Mutations in a minibinder against a tetratricopeptide repeat protein

The binder covers a mostly helical surface of a tetratricopeptide repeat protein, where aromatic and aliphatic side chains lie among glycines and charged residues. The binder itself is a helical minibinder of 73 residues. All structures here are models, and every effect on binding is a computed estimate that no experiment has checked.

Target sequence: MAAKPLPPEIAEAFQAHTLRARTAWKAGDIAAAEADYLAAWALLPEPKLAYDRAQSMTGGLVKFFRDTHQPAKARPWLERMREAYGPADGTGHVEFMAATVDHEAGDLDAAYRGFHAQYQRFKKRPFEGEDPKYLAFYLKRASGG

Starting binder sequence: MTEEEIQFLVNKVREAIDFGKDNAKELLEKLEKEYEKYAKENKSPKAAEFYKRIKGEMIELKKLLKIVEEEKQ

Structure prediction before any mutation:
């Protein structure tokens, strides 16, 4: 499915919010970062899932809540991410990210099962460019360690 | 890569930049290679429209990456 680009004026406002959110996150202001990321999401016209930024925003908000130690908040965004990628996600990115949320929540058996399913389908491809600890965790468990 | 796969890679680059992943530059370099390969392999008018759109997104993403990299200094 081809995703739609944002109208230029919306894209400019969207970028302003994501830049502010990123800056706030680096400064440790998690509440401000969240507010600005959600403001960017709110700028997507309905239906939001028709736009290319739906994938990057849903995946990114999963990462944000995972990395700020809020896995319960990440889980609704995983569901939105599944919608944005569709049921035939041929990249493995959605379920890879789900496994990383399980990992950071301490559900290591669930994380392993999730990573294993993606590794069987795609090998290292979903892990490429992601935090290297996730591939290291998977390979250690797969080898019996 | 298919058009869908290239669009996914565009989305991954944007995710990496907007959400502070360390691999944003590496992903953008991969996108550039795959975009150039697609352009060589696909000469139809439909492919030309996709090519123009992705080129515009890459230019925007390069500018954005430069902005976030300069904030570290």
């Amino acid at each position: 499915m081809a995703a739609k680009p944002l109208p230029p004026e919306i894209a400019e406002a969207f970028q302003a919010h994501t830049l502010r959110a990123r800056t706030a996150w680096k400064a440790g202001d998690i509440a401000a970062a969240e507010a600005d990321y959600l403001a960017a999401w709110a700028l997507l016209p309905e239906p939001k899932l028709a736009y290319d930024r739906a994938q990057s925003m849903t995946g990114g908000l999963v990462k944000f809540f995972r990395d700020t130690h809020q896995p319960a908040k990440a889980r609704p965004w995983l569901e939105r991410m599944r919608e944005a990628y569709g049921p035939a996600d041929g990249t493995g990115h959605v379920e890879f990210m789900a496994a990383t949320v399980d990992h950071e929540a301490g559900d290591l058996d669930a994380a392993y099962r999730g990573f294993h399913a993606q590794y069987q389908r795609f090998k290292k491809r979903p892990f490429e460019g992601e935090d290297p600890k996730y591939l290291a965790f998977y390979l250690k468990r797969a080898s019996g360690g | 890569m298919t058009e869908e796969e290239i669009q996914f890679l565009v989305n991954k680059v944007r995710e990496a930049i907007d959400f502070g992943k360390d691999n944003a530059k590496e992903l953008l370099e991969k996108l550039e290679k795959e975009y150039e390969k697609y352009a060589k392999e696909n000469k139809s008018p439909k492919a030309a429209e996709f090519y123009k759109r992705i080129k515009g997104e890459m230019i925007e993403l390069k500018k954005l990456l430069k902005i976030v990299e300069e904030e570290k200094q």

Each variant is made from the parent, the best design so far, and is compared with it.

The first variant changes N to Y at position 11 in binder helix 1, where the asparagine hydrogen-bonds to target Q55. Predicted affinity rises, and this becomes the parent. The tyrosine gives up that bond but lies against both target Q55 and Y85, so its broader surface probably helps.

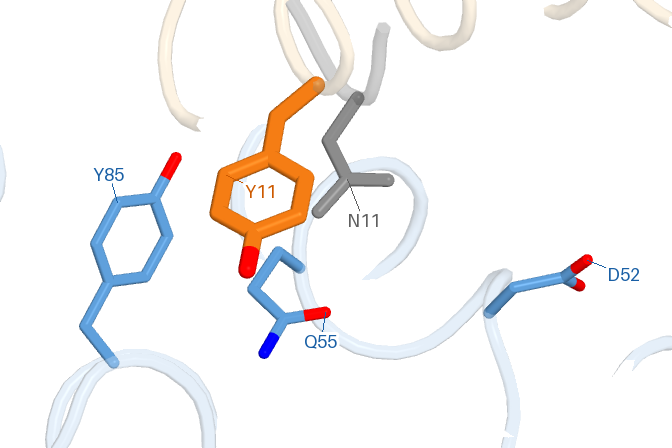
N to Y at position 11, with the old side chain in gray, the new one in orange, and target D52, Q55 and Y85 in blue. Only one of the repeated predictions is pictured each time, with dashes for its possible hydrogen bonds; the text counts only contacts that most of the models share.

The next variant combines E to Q at position 5, which forms a salt bridge with target R125, and Y to T at position 11, which rests on target Q55 and Y85. Predicted affinity is about the same, and the parent stays. Binder Q5 only grazes target R125, while binder T11 hydrogen-bonds to target Q55 and touches S56, perhaps making up for the missing ring.

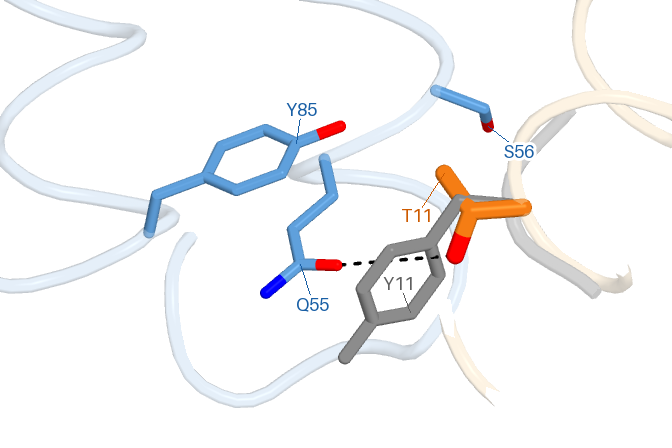
Y to T at position 11, with target Q55, S56 and Y85.

E to D at position 4 comes with R to Q at position 53. Binder E4 hydrogen-bonds to the backbone of target G90, near the like-charged D89, and binder R53 touches target A2. The pair is computed to be neutral and is not kept. The aspartate only skims the target loop and the glutamine has no lasting contact, suggesting that the old contacts add little.

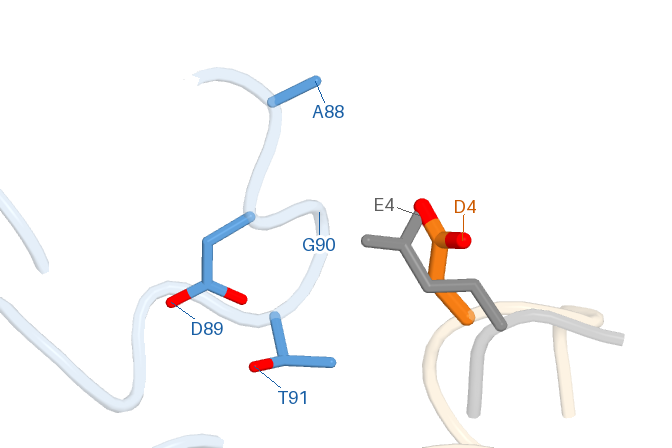
E to D at position 4, with target A88, D89, G90 and T91.

F to Y at position 19 alters a binder loop residue nestled against target Y37, M57, G60 and L61. The mutation is predicted to impair binding severely. The tyrosine lies instead against target W25 and K63 and hydrogen-bonds to D67. The largely nonpolar site probably cannot accommodate the hydroxyl, and the new bond seems poor compensation for displacing the ring.

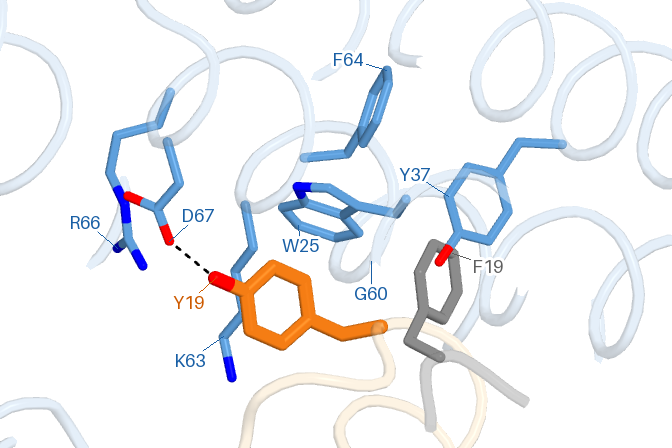
F to Y at position 19, with target W25, Y37, G60, K63 and D67.

D to F at position 18 is paired with L to D at position 64. In the binder loop, D18 touches target T18, forms a salt bridge with R53 and bonds through its backbone to R22; binder L64, in helix 3, brushes target Q15. The variant outperforms the parent in silico, and both mutations are carried forward. Binder F18 fits against target F14, R53, S56 and M57, with backbone hydrogen bonds to R22 and Y37, while binder D64 has no stable partner. Burial of the ring is the likelier cause, though neither mutation is tested alone.

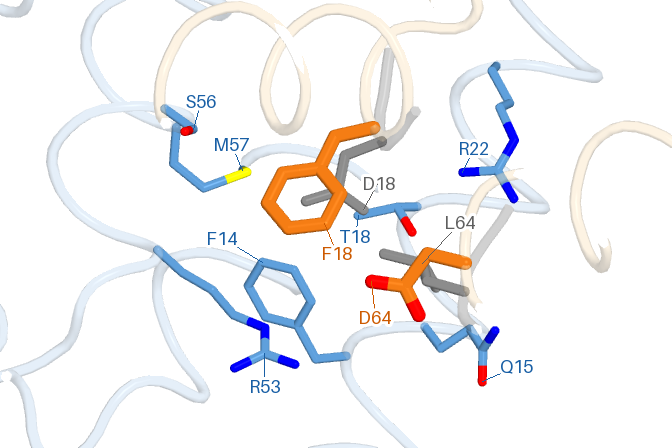
D to F at position 18 and L to D at position 64, with target F14, Q15, R53 and M57.

Another variant has I to Q at position 17 and K to T at position 21. The isoleucine lightly touches target R22, and the lysine grazes target W25 and D67. Predicted affinity falls sharply. Binder Q17 makes a backbone hydrogen bond to target R22, and binder T21 has no persistent contact. Binder Y11 also loses target Q55 and S56, and binder R14 loses its bond to the target D52 backbone. The local contacts do not explain so large a drop.

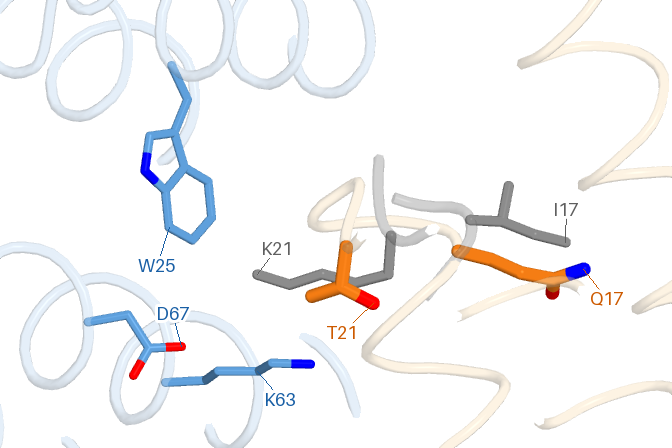
K to T at position 21 and I to Q at position 17, with target W25, K63 and D67.

E to S at position 4 replaces the glutamate that bonds to target G90 beside D89. Predicted binding is essentially unchanged, so the parent stays. The serine just reaches target T91, and the salt bridge from binder K30 to target E128 disappears. Relief of repulsion from target D89 may offset the lost contacts.

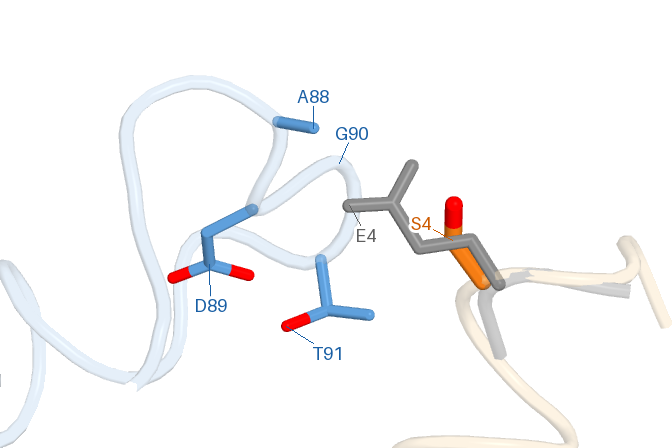
E to S at position 4, with target D89, G90 and T91.

Y to F at position 11 and F to V at position 18 alter the ring on target Q55 and Y85 and the ring on target F14, R53, S56 and M57. The combination is computed to be unfavorable. Binder F11 keeps target Q55 but trades Y85 for D52, and the valine side chain reaches only target F14 and T18. Reduced packing at position 18 is a plausible cause, but either mutation could contribute.

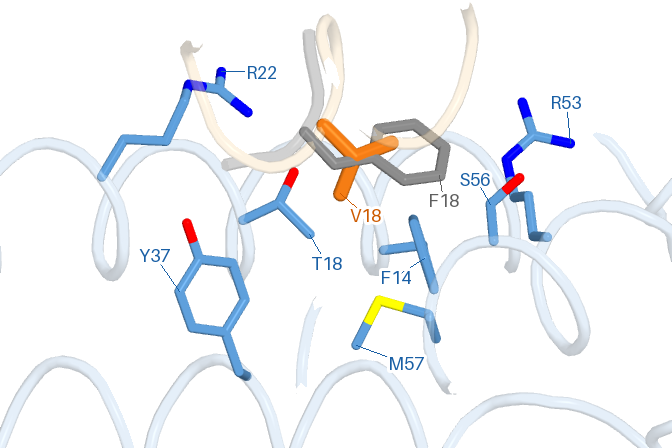
F to V at position 18, with target F14, T18, R53, S56 and M57.

E to L at position 15 accompanies V to K at position 68. Binder E15 lies on target S56 and G60 and forms a salt bridge with K63, while binder V68 skims target R22. This variant is predicted to diminish binding greatly. The binder shifts, leaving the leucine on target S56 and G59 and the lysine just reaching Q15. Removing the charge beside target K63 may be costly, although that mutation is not isolated.

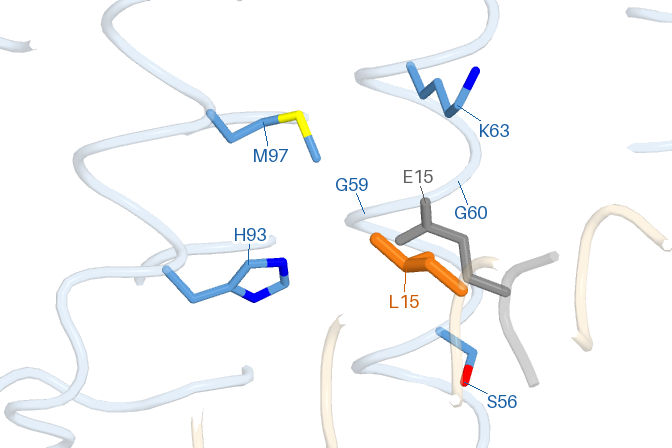
E to L at position 15, with target S56, G59, G60 and K63.

E to S at position 4, beside target G90, returns with Y to Q at position 11, where the tyrosine contacts target Q55, S56 and Y85. The variant underperforms in silico. The serine makes only glancing contacts, and the glutamine holds target Q55 and S56 but misses Y85. Since the serine is neutral alone, losing the tyrosine is the probable cause.

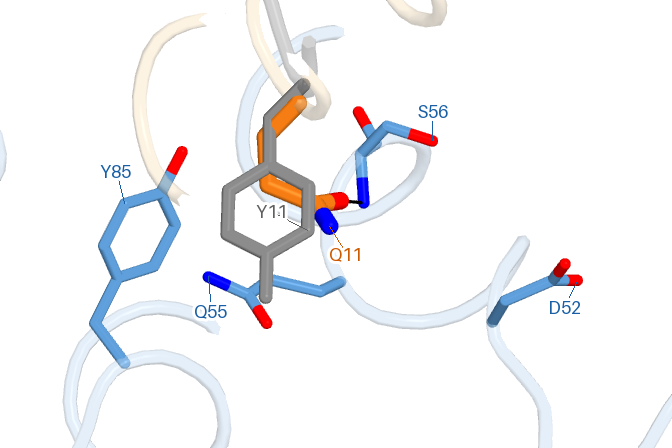
Y to Q at position 11, with target Q55, S56 and Y85.

Y to L at position 11 swaps the ring on target Q55 and Y85 for a branched aliphatic group. Predicted affinity falls. Leucine keeps the same partners, so its own contacts do not explain the result. It may seat the helix differently, as binder R14 loses its bond to the target D52 backbone and binder E15 leaves target S56.

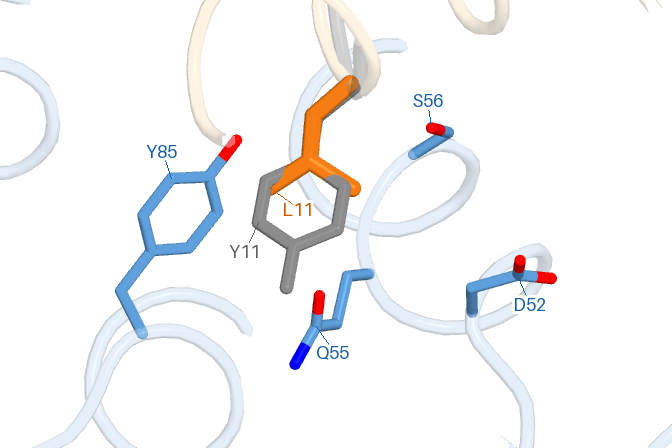
Y to L at position 11, with target D52, Q55, S56 and Y85.

K to Y at position 12 replaces a lysine that hydrogen-bonds to the backbone of target E128 and pairs with E130. The mutation is computed to be strongly unfavorable. The binder moves, and the tyrosine bonds to the backbone of target R125 and P126 and touches G129. This acidic target loop probably prefers a flexible, positive side chain.

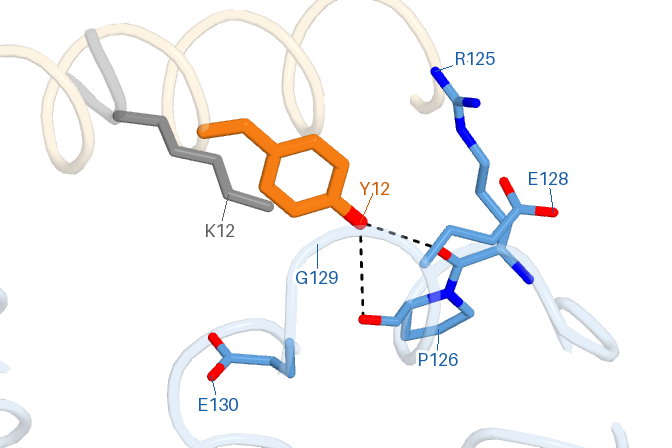
K to Y at position 12, with target R125, P126, E128, G129 and E130.

In binder helix 2, K to S at position 30 changes the salt-bridge partner of target E128. Predicted affinity falls steeply. The serine makes no lasting contact, binder Y11 leaves target Q55 and S56, and binder R14 loses its bond to the target D52 backbone. Positive charge here may help, but the bridge alone is an incomplete explanation, since it also vanishes in the neutral variant with serine at position 4.

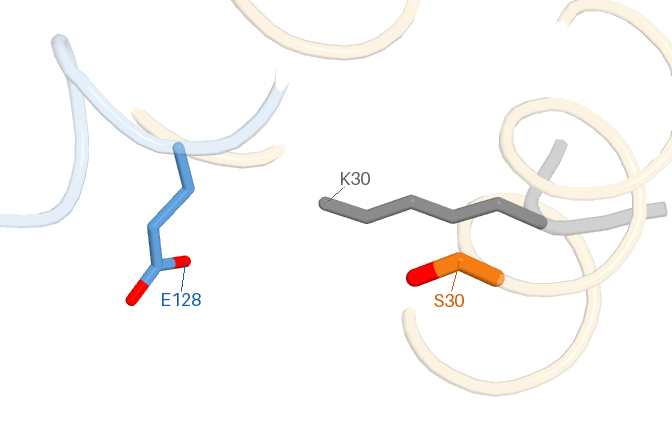
K to S at position 30, with target E128.

F to L at position 18 is made with D to E at position 22. The phenylalanine sits against target F14, R53, S56 and M57, while the aspartate has no regular target partner. Together they are predicted to impair binding. Leucine keeps the backbone bonds, but its side chain meets only target T18 and M57, and binder E22 stays unengaged. As with valine, a smaller aliphatic group seems to fill this site less well than a ring.

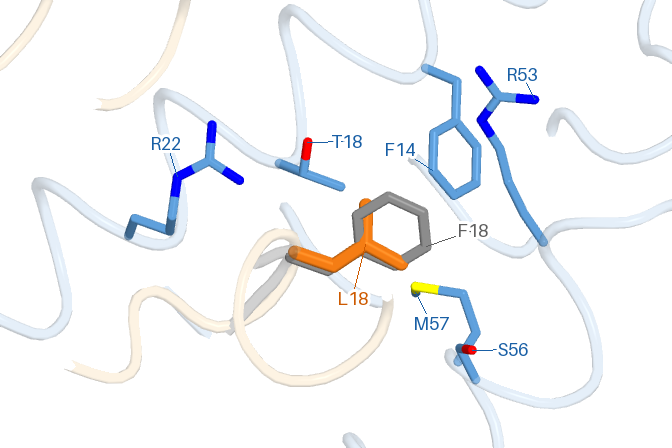
F to L at position 18, with target F14, T18, R53, S56 and M57.

I to Q at position 67 changes a binder helix 3 residue in slight contact with target Q15. Predicted affinity holds steady, and the parent is retained. The glutamine touches the same residue just as lightly, consistent with a tolerant position at the rim.

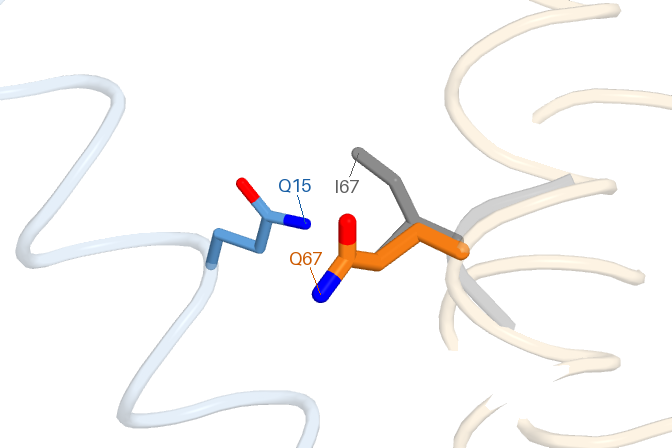
I to Q at position 67, with target Q15.

R to Y at position 14 replaces an arginine that lies along target R53 and S56 and grips D52 through a salt bridge and a bond to its backbone. In silico, the variant underperforms. The tyrosine keeps target R53 and S56 but not D52, and as the binder shifts, its Y11 leaves target Y85 and its F18 leaves target F14. The rigid, uncharged ring may disturb its neighbors' packing.

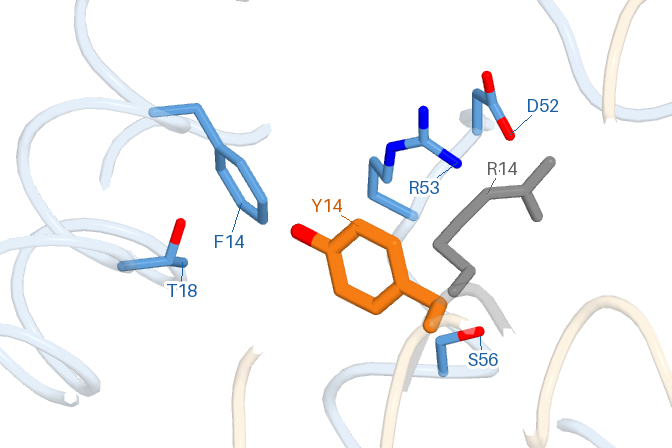
R to Y at position 14, with target F14, D52, R53 and S56.

E to D at position 15 shortens the acid that contacts target S56, G60 and K63. The result is a large fall in predicted affinity. The aspartate keeps the salt bridge to target K63 and hydrogen-bonds to H93, but loses S56 and G60 as the binder moves. Taken with the leucine variant, this suggests that the site needs glutamate's reach as well as its charge.

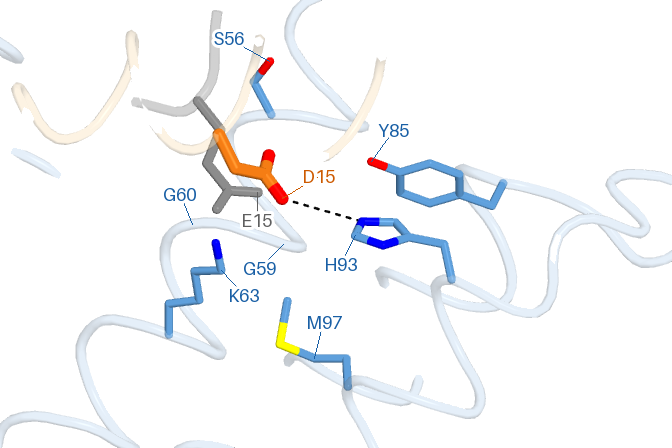
E to D at position 15, with target S56, G60, K63 and H93.

G to D at position 20 is combined with K to E at position 72. Binder G20 brushes target R22 and K26, and binder K72, in helix 3, sits near the like charge of target K26. The pair is predicted to boost binding and is kept. Binder E72 forms salt bridges with target R22 and K26, while binder D20 has no consistent contact. Turning repulsion into attraction is the likely benefit, though the mutations are not separated. The binder also shifts, its Y11 leaving target Q55 and S56 and its R14 losing the bond to the target D52 backbone. The same losses occur in several strongly unfavorable variants, so they cannot by themselves account for those results.

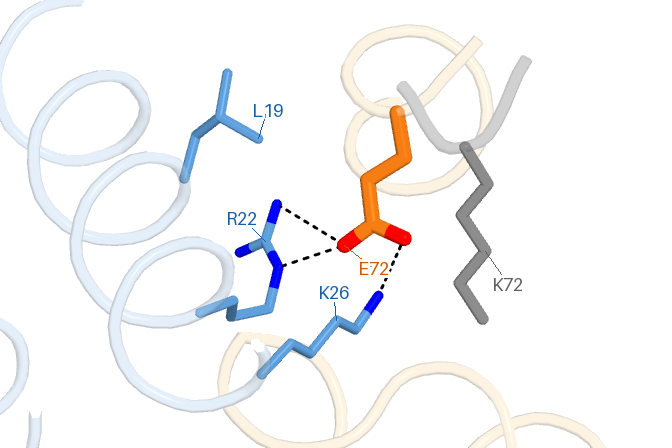
K to E at position 72, with target L19, R22 and K26.

This variant is the best overall, far outperforming the starting design in silico, and its interface is modeled with confidence. It carries N to Y at position 11, D to F at position 18, G to D at position 20, L to D at position 64 and K to E at position 72.

Final binder sequence: MTEEEIQFLVYKVREAIFFDKDNAKELLEKLEKEYEKYAKENKSPKAAEFYKRIKGEMIELKKDLKIVEEEEQ

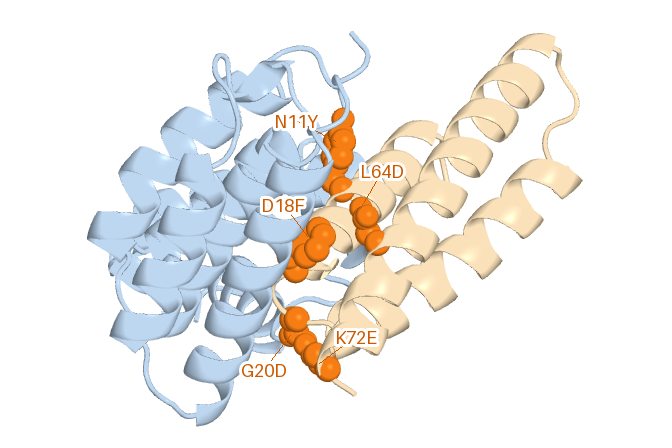
The final complex, with the target in pale blue, the binder in pale orange and the side chains that differ from the start as orange spheres.

The predictions favor a binder anchored by phenylalanines in its loop. In the final model, binder F18 rests on target F14, T18 and R53, and binder F19 sits among target W25, Y37, M57, G60, L61 and F64. Along helix 1, they favor tyrosine at position 11, which ends up against target Y85, T91 and H93, arginine at position 14 beside target S56, and glutamate at position 15, reaching target K63, Y85 and H93. Only threonine, in a double mutant, keeps pace with that tyrosine.

Around this core, the models favor complementary charges: lysines at binder positions 12 and 30 for target E130 and E128, and probably acids in helix 3, where binder E72 meets target R22 and K26 and binder D64 ultimately pairs with target R53. Binder positions 4, 5, 53 and 67 tolerate the mutations tried, without predicted gain. The predictions argue against a hydroxyl on the ring at position 19, smaller aliphatic residues at 18, asparagine, leucine or glutamine at 11, a shorter or nonpolar residue at 15, tyrosine at 12 or 14, serine at 30, and the combination of glutamine at 17 with threonine at 21.